A phenylalanine on a beta strand, with tyrosines and a proline nearby, is the landmark of this site on a pyridoxamine 5'-phosphate oxidase family protein from the Telluria group. The binder is an 82-residue miniprotein.

Target sequence: MDSNSESHHQDLVGEDAVRKIRDFVDSSPGCFFCTSDVDGGPGDARPMTALQVDTLGNLWFVSASDSLKNLELAAEPSATLYFQGAGNAEYMHLEGIATVLRDPVKLKELWSFTMKTWFTGGEDDPRITLIKFAPTYGYYWDTRHGRAVASVKMLLGAVLGKPLDDSVEGRLDV

Starting binder: MRRASLRELRALLRDPRAERYEQLATRPGRSAGITISRYRLRRPGEPPLQAQVLYRNGRVAAATLAIIDADGRVLPPEFQND

Predicted structure:
């Protein structure tokens, strides 16, 4: 029997998981960014566009310093991102830790003309903050191949030096 | 893409000038009570629109509206402040 007839689940780990996340985000960068309340339950939600998936698997966003989402993240940095791909059969969700920060070097790397619509002071607009989202767990559907379902587990614990928490092991492929 | 209100979404789905729309597959989120739906509206002589709606416990929690290019990509992405 071919593996195709028996496999409904494919776990991705390490660099393979980062590559899958990057491929998905590159084709469909829009997501719903769901923050958490102070008790760790569901917080508010809003659409956001991921600007980049870096080589470590972090997702980068830009956000206004006085936005509600920045306040929520300061109180509870857990967040969940929901992506839908270009096709009806593609879906990804990522759970992780979102850190609000200022990094002028990274901002210059991410800057685009479109961002002037929101930040009229350009790259030096004092309202600009970055959000670095470090995935710890994820899940995707890709039924174009009839079976691809994978969990994404923390990829960046070793890179951070002090992993935030690798508490979910239901899937082994972050 | 940009944020869309419930009124705007309903107006989009009821547009009498639309040739057709389709409700794309909806998938539950991994958090309880979360679902995400996608709607596509084709308009005569204009690029199609796409709406995405996140529902929490059956109520709209967030929605987007975007123009889609010939390859199905959203054009152009816009950032929204809360």
């Amino acid at each position: 029997m071919d593996s195709n007839s028996e496999s409904h689940h494919q776990d991705l780990v390490g660099e393979d998981a980062v590559r899958k996340i990057r491929d998905f985000v590159d084709s469909s960068p829009g997501c719903f960014f769901c923050t958490s309340d102070v008790d760790g339950g569901p917080g508010d939600a809003r659409p956001m566009t991921a600007l980049q998936v870096d080589t470590l698997g972090n997702l980068w966003f830009v956000s206004a310093s006085d936005s509600l989402k920045n306040l929520e993240l300061a109180a509870e940095p857990s967040a969940t991102l929901y992506f839908q791909g270009a096709g009806n059969a593609e879906y990804m969700h990522l759970e992780g830790i979102a850190t609000v920060l200022r990094d002028p070097v990274k901002l210059k790397e991410l800057w685009s003309f479109t961002m002037k619509t929101w930040f009229t002071g350009g790259e030096d607009d004092p309202r600009i903050t970055l959000i670095k989202f470090a995935p710890t767990y994820g899940y995707y559907w890709d039924t174009r191949h009839g079976r691809a379902v994978a969990s994404v587990k923390m990829l960046l614990g070793a890179v951070l030096g002090k992993p935030l928490d690798d508490s979910v092991e239901g899937r082994l492929d972050v | 893409m940009r944020r869309a209100s419930l009124r705007e979404l309903r107006a989009l789905l009821r547009d009498p000038r639309a040739e057709r729309y389709e409700q794309l597959a909806t998938r539950p989120g991994r958090s309880a009570g979360i679902t995400i739906s996608r709607y596509r509206l084709r308009r005569p002589g204009e690029p199609p629109l796409q709406a995405q709606v996140l529902y929490r416990n059956g109520r709209v929690a967030a929605a987007t509206l975007a123009i889609i290019d010939a390859d199905g990509r959203v054009l152009p992405p816009e950032f929204q402040n809360d």

Every structure and binding effect described here is computed, and none is measured. Each mutant makes one or more swaps in the template, meaning the best design so far, and is compared with it. Swapped positions always belong to the binder.

## Mutant 1: position 56

What follows from changing arginine 56 to isoleucine on strand 3?

Result: The mutant ranks about level, and the template stays. Arg56 hydrogen bonds to the backbone of target Gly43, whereas isoleucine has no side-chain donor and finds no steady partner. Either that bond is worth little or new contacts elsewhere, such as binder Ser31 against target Tyr91, offset it.

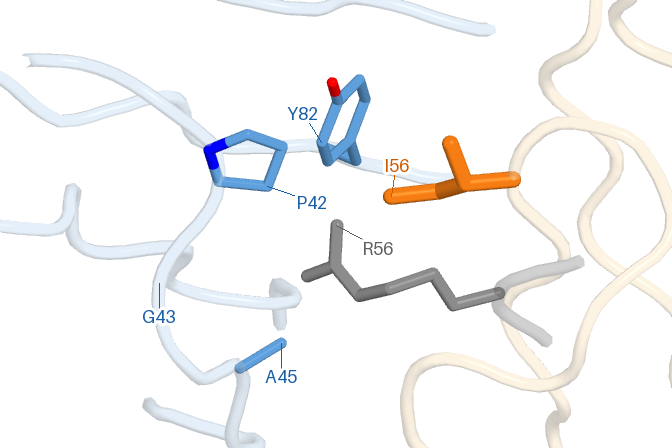
Arginine 56 (gray) to isoleucine (orange), with target Pro42, Gly43, Ala45 and Tyr82 in blue. Throughout, dashed lines are the polar contacts of just the one model drawn; the discussion ignores those that don't recur across predictions.

## Mutant 2: position 79

How does phenylalanine 79 to aspartate fare in the binder's tail?

Result: Computed binding hardly moves, so Phe79 remains. Its ring lies against target Val62 and Trp118, while aspartate only grazes Trp118. Replacing hydrophobic packing with a charge is often costly, so this patch probably contributes little in the starting design.

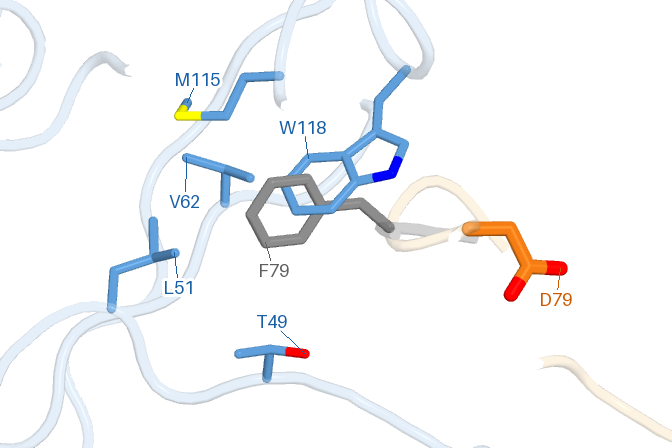
Phenylalanine 79 to aspartate, near target Val62 and Trp118.

## Mutant 3: position 36

On strand 2, what does isoleucine 36 to leucine do?

Result: The mutant is predicted to bind more tightly and becomes the template. Leucine keeps isoleucine's contacts with target Phe32, Tyr82 and Gln84 and also reaches Tyr91. Branching farther from the backbone seems to fit this aromatic surface better at the same size. Binder Glu22 also gains a hydrogen bond to the backbone of target Ala89.

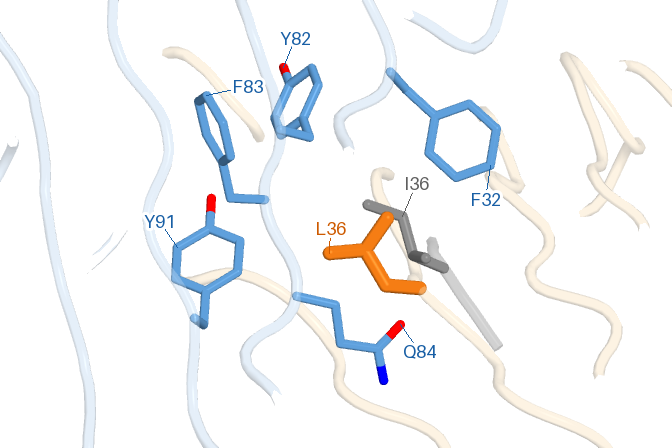
Isoleucine 36 to leucine, with target Phe32, Tyr82, Gln84 and Tyr91.

## Mutant 4: position 31

What is the effect of serine 31 to aspartate, in the loop after strand 1?

Result: The ranking is essentially unchanged, and serine stays. Ser31 hydrogen bonds to target Tyr82 and His93. Aspartate holds on to Tyr82 but loses His93 and brings a negative charge close to target Glu95. These changes look unfavorable, and the contacts do not explain the even outcome.

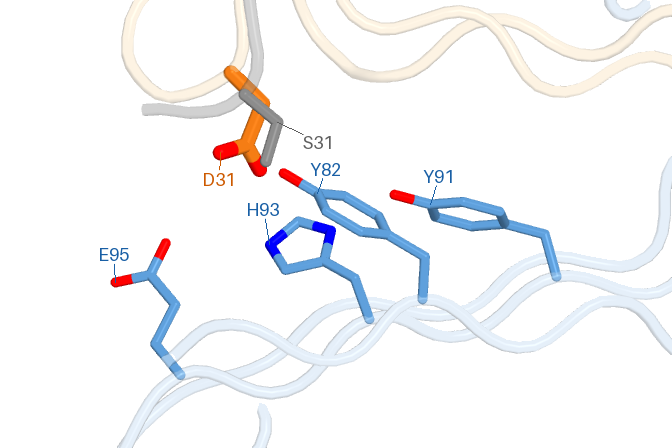
Serine 31 to aspartate, beside target Tyr82, His93 and Glu95.

## Mutant 5: positions 28 and 52

What happens when proline 28 to alanine, in a loop, joins glutamine 52 to aspartate on strand 3?

Result: Computed binding goes up, and both swaps carry forward. Position 28 has no steady target contact in either form, and position 52 rests against target Phe32 in both. The contacts leave the gain unexplained, and neither swap can take sole credit.

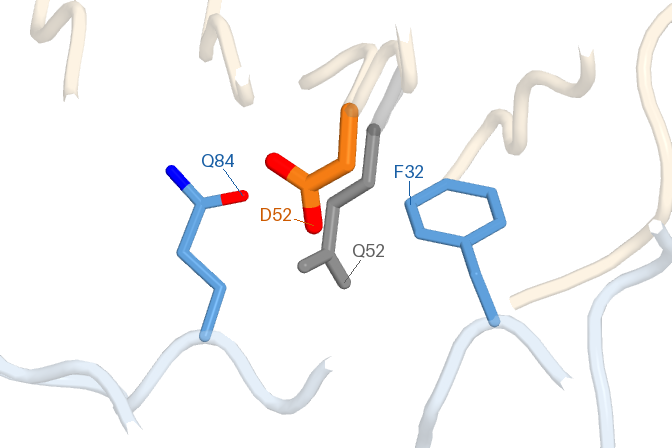
Glutamine 52 to aspartate, with target Phe32 and Gln84.

## Mutant 6: positions 38 and 82

How do arginine 38 to methionine on strand 2 and aspartate 82 to glutamate at the C terminus fare together?

Result: The pair is inferior by the score and is dropped. Methionine lies against target Gly87 and Asn88 but cannot reproduce arginine's hydrogen bond to the Gly85 backbone, and binder Glu22 lets go of the same loop. Glu82 gains contact with target Ser67 and a salt bridge to Lys69, where this template's Asp82 has no steady partner. The lost loop bonds may outweigh those gains, though the swaps are not tested separately.

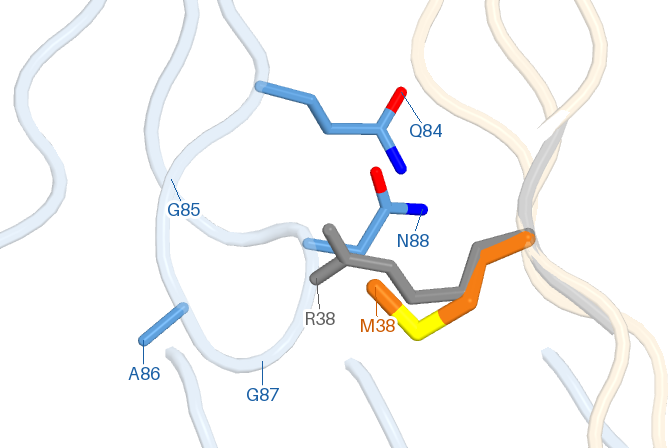
Arginine 38 to methionine, by target Gln84, Gly85, Gly87 and Asn88.

## Mutant 7: position 26

Where does threonine 26 to isoleucine, on strand 1, place the design?

Result: It ranks better, and Ile26 enters the template. Threonine touches target Tyr91, while isoleucine meets target Trp141, as binder Leu24 now does too. Both side chains are beta-branched and suit a strand, so the gain plausibly comes from offering more nonpolar surface to an aromatic patch.

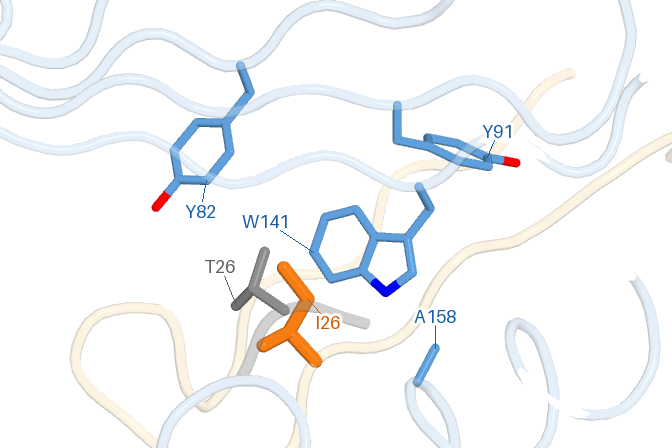
Threonine 26 to isoleucine, among target Tyr82, Tyr91 and Trp141.

## Mutant 8: positions 27 and 62

What comes of arginine 27 to serine in a loop, with alanine 62 to leucine on strand 4?

Result: Predicted binding is much the same, and neither swap is kept. Position 27 has no lasting target contact either way. Leucine extends alanine's contacts with target Phe32 and Ala45 to Arg46 and Pro47, but the binder shifts and its Ile26 leaves target Trp141. The extra bulk may simply trade one contact for another.

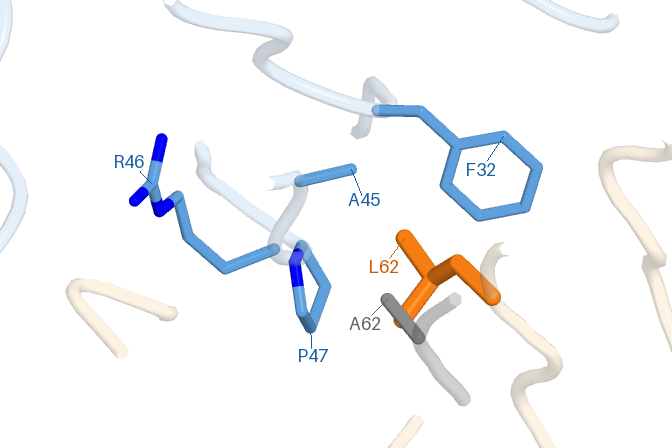
Alanine 62 to leucine, with target Phe32, Ala45, Arg46 and Pro47.

## Mutant 9: positions 21 and 30

How does the design respond to tyrosine 21 to valine on strand 1, plus arginine 30 to histidine in the following loop?

Result: This mutant is superior by the score and takes over as template. Histidine gives up arginine's salt bridge with target Glu95, stays against that residue, and hydrogen bonds to target Thr80. Val21 brushes target Asn88, where tyrosine has no steady contact, and binder Glu22 settles against Asn88 too. Either swap could be responsible.

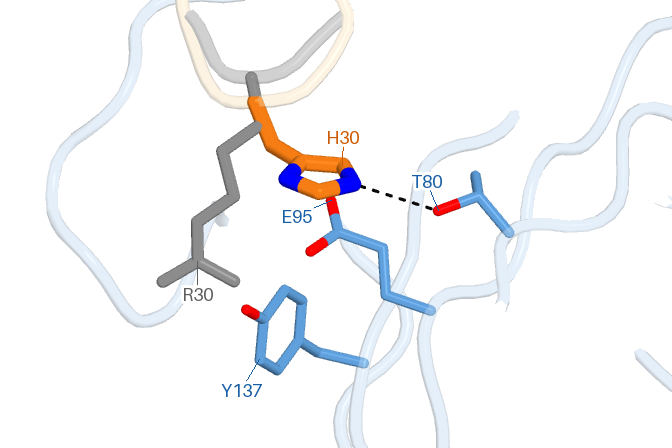
Arginine 30 to histidine, near target Thr80, Glu95 and Tyr137.

## Mutant 10: position 24

What does leucine 24 to lysine do on strand 1?

Result: The two designs rank about equally, so leucine stays. Lysine preserves the contact with target Tyr91 and adds Trp141, while binder Leu36 loses target Gln84. Lysine's long hydrocarbon stem can probably stand in for leucine against these rings.

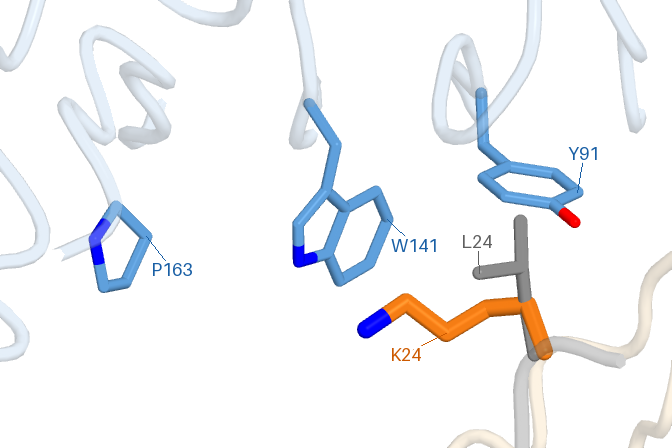
Leucine 24 to lysine, beside target Tyr91 and Trp141.

## Mutant 11: positions 24 and 62

What follows from two strand swaps, leucine 24 to glycine and alanine 62 to glycine?

Result: Computed binding goes down, and the template is retained. Leucine's packing against target Tyr91 gives way to a backbone hydrogen bond, and Gly62 only skims target Phe32 and Ala45, where alanine's methyl group sits. Lost packing and glycine's tendency to destabilize strands are both plausible causes, at either position.

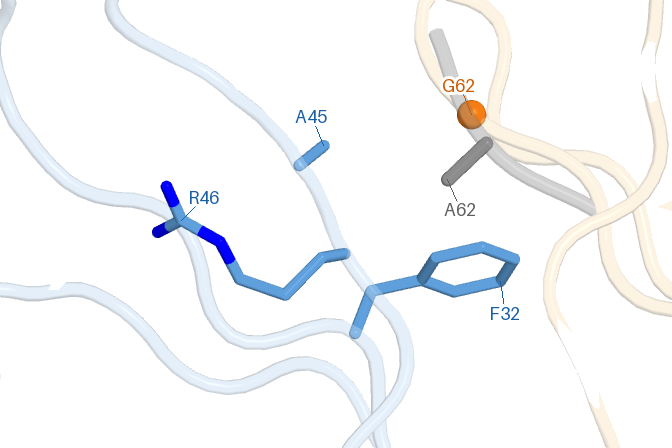
Alanine 62 to glycine, with target Phe32, Ala45 and Arg46.

## Mutant 12: positions 21 and 53

How does valine 21 to asparagine on strand 1 fare alongside valine 53 to isoleucine on strand 3?

Result: The mutant is predicted to bind more weakly and is set aside. Asn21 turns a glancing contact with target Asn88 into packing and a hydrogen bond, while position 53 remains at the fringe of target Phe32. The contacts do not account for the decline, though asparagine's low strand propensity might contribute.

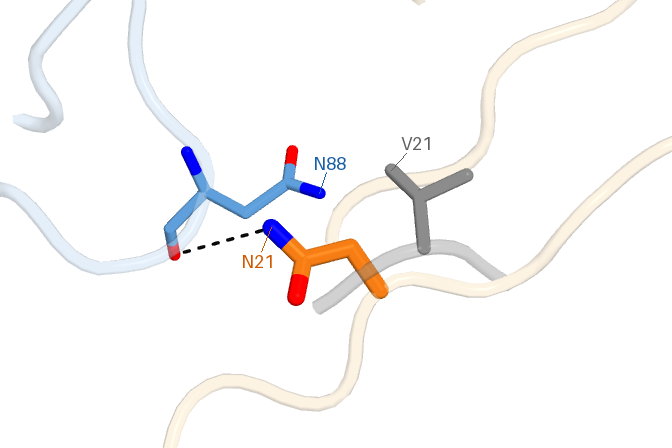
Valine 21 to asparagine, next to target Asn88.

## Mutant 13: positions 38 and 81

What happens with arginine 38 to serine on strand 2 and asparagine 81 to leucine in the tail?

Result: The design ranks worse, so neither swap carries forward. Serine hydrogen bonds to target Gln84 and Asn88 in place of the Gly85 backbone, and Leu81 loses asparagine's faint contact with target Ser63 and Ala64. The binder shifts, losing its bonds to target Ala89 and Thr80. Both mutants lacking Arg38 fall behind, which suggests that it matters, although each carries a second swap.

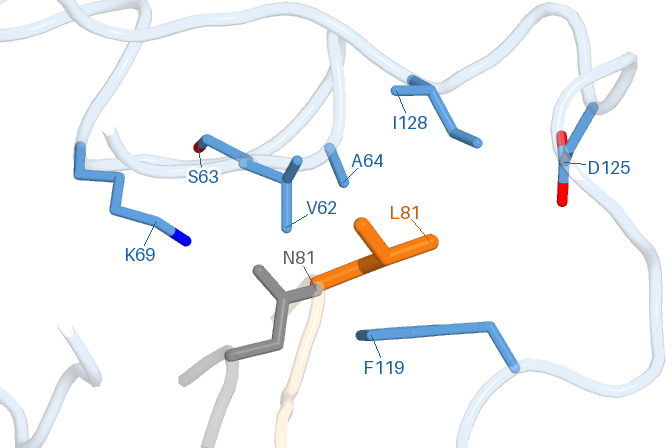
Asparagine 81 to leucine, near target Ser63, Ala64 and Lys69.

## Mutant 14: position 22

On strand 1, what is the effect of glutamate 22 to aspartate?

Result: Computed binding holds steady, and Glu22 remains. The shorter acid keeps the contact with target Asn88 and the bond to the Ala89 backbone, and adds packing and a hydrogen bond with Tyr91. New polar bonds may only repay the cost of displacing water.

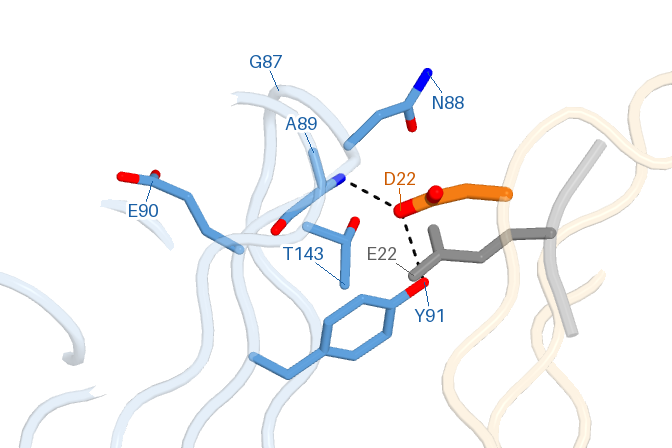
Glutamate 22 to aspartate, with target Asn88, Ala89 and Tyr91.

## Mutant 15: positions 26 and 52

Where do the strand swaps isoleucine 26 to valine and aspartate 52 to serine place the design?

Result: By the score it is inferior, and the template stands. Ile26, which in this template leans on target Tyr82, becomes a valine touching Tyr91, while position 52 still meets target Phe32. The binder moves, and its His30 loses the bond to target Thr80. Valine resembles the earlier threonine in size and partner, hinting that isoleucine's reach matters, but Ser52 may share the blame.

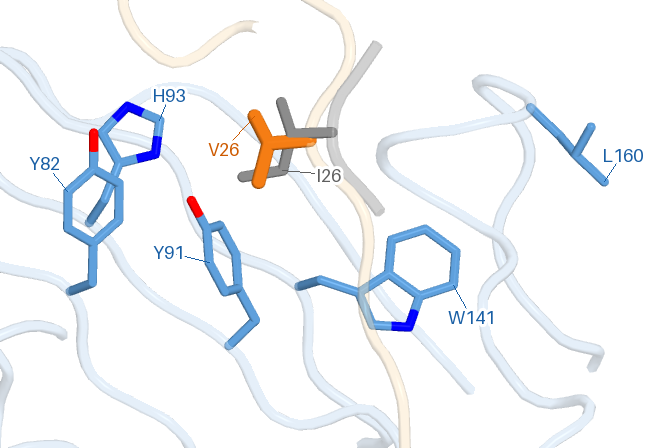
Isoleucine 26 to valine, among target Tyr82, Tyr91 and Trp141.

## Mutant 16: positions 28 and 81

What comes of the loop swaps alanine 28 to phenylalanine and asparagine 81 to alanine?

Result: The ranking barely changes, and the template stays. Phe28, like alanine, finds no steady partner. Ala81 exchanges light contact with target Ser63 and Ala64 for packing against Trp118 and a backbone hydrogen bond to Lys69. Once more, tail contacts appear to count for little.

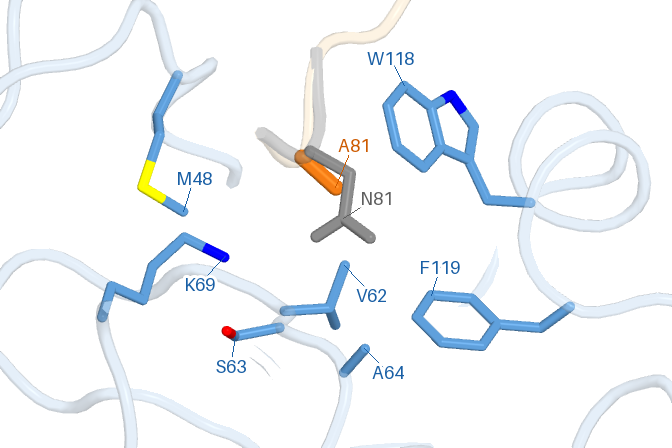
Asparagine 81 to alanine, with target Lys69 and Trp118.

## Mutant 17: positions 64 and 81

How does threonine 64 to alanine on strand 4 combine with asparagine 81 to alanine in the tail?

Result: Predicted binding is about equal, and neither swap is adopted. Ala64 keeps threonine's contacts with target Phe32 and Pro47, suggesting that the hydroxyl is dispensable. Ala81 has no steady partner here, so its contacts seem to depend on context. The binder repositions, gaining a salt bridge to target Asp44 and losing the bond to Thr80, changes that may cancel.

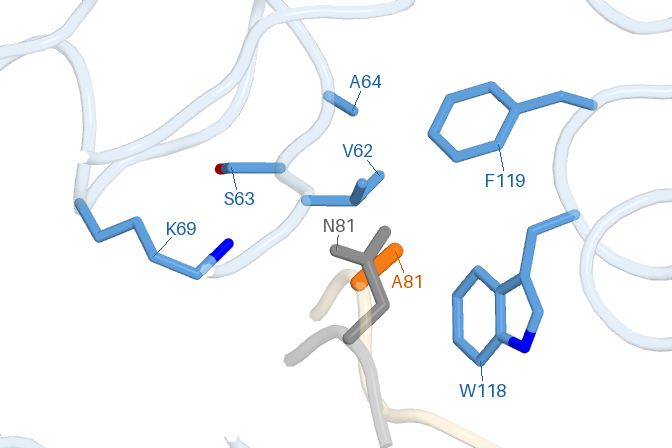
Asparagine 81 to alanine, near target Ser63, Ala64 and Lys69.

## What the target wants

The best design is mutant 9, which ranks far better than the start and has a confidently predicted interface. It carries Val21, Ile26, Ala28, His30, Leu36 and Asp52.

Final binder: MRRASLRELRALLRDPRAERVEQLAIRAGHSAGITLSRYRLRRPGEPPLQADVLYRNGRVAAATLAIIDADGRVLPPEFQND

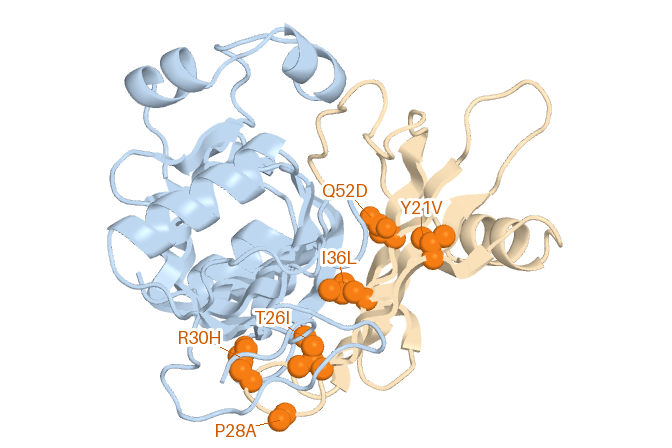
The final complex, with the target pale blue, the binder pale orange and side chains that differ from the start as orange spheres.

The predictions favor a largely nonpolar sheet face over target Phe32, Tyr82 and Tyr91. Leucine at binder position 36 and isoleucine at 26 have the clearest support, each from a single swap. Binder Leu54, Ala62 and Thr64 also cover Phe32, and position 24 accepts either leucine or lysine against Tyr91.

Around that center, the favored design is polar. Binder Arg38 and an acid at 22 bond to the backbone of the target loop from Gly85 to Ala89, while binder His30 and Ser31 bond to target Thr80 and Tyr82. The evidence for Arg38, His30 and Asp52 comes only from paired swaps. Changes at 56 and 79 make little difference in the starting design.

The pairs that rank worse argue for avoiding glycine in the contacting strands, replacement of Arg38, smaller side chains at 26 and 52 together, and Asn21 combined with Ile53. Added contacts at the edges do not reliably help, and the predictions mainly favor a good nonpolar fit to the aromatic center with the loop hydrogen bonds intact.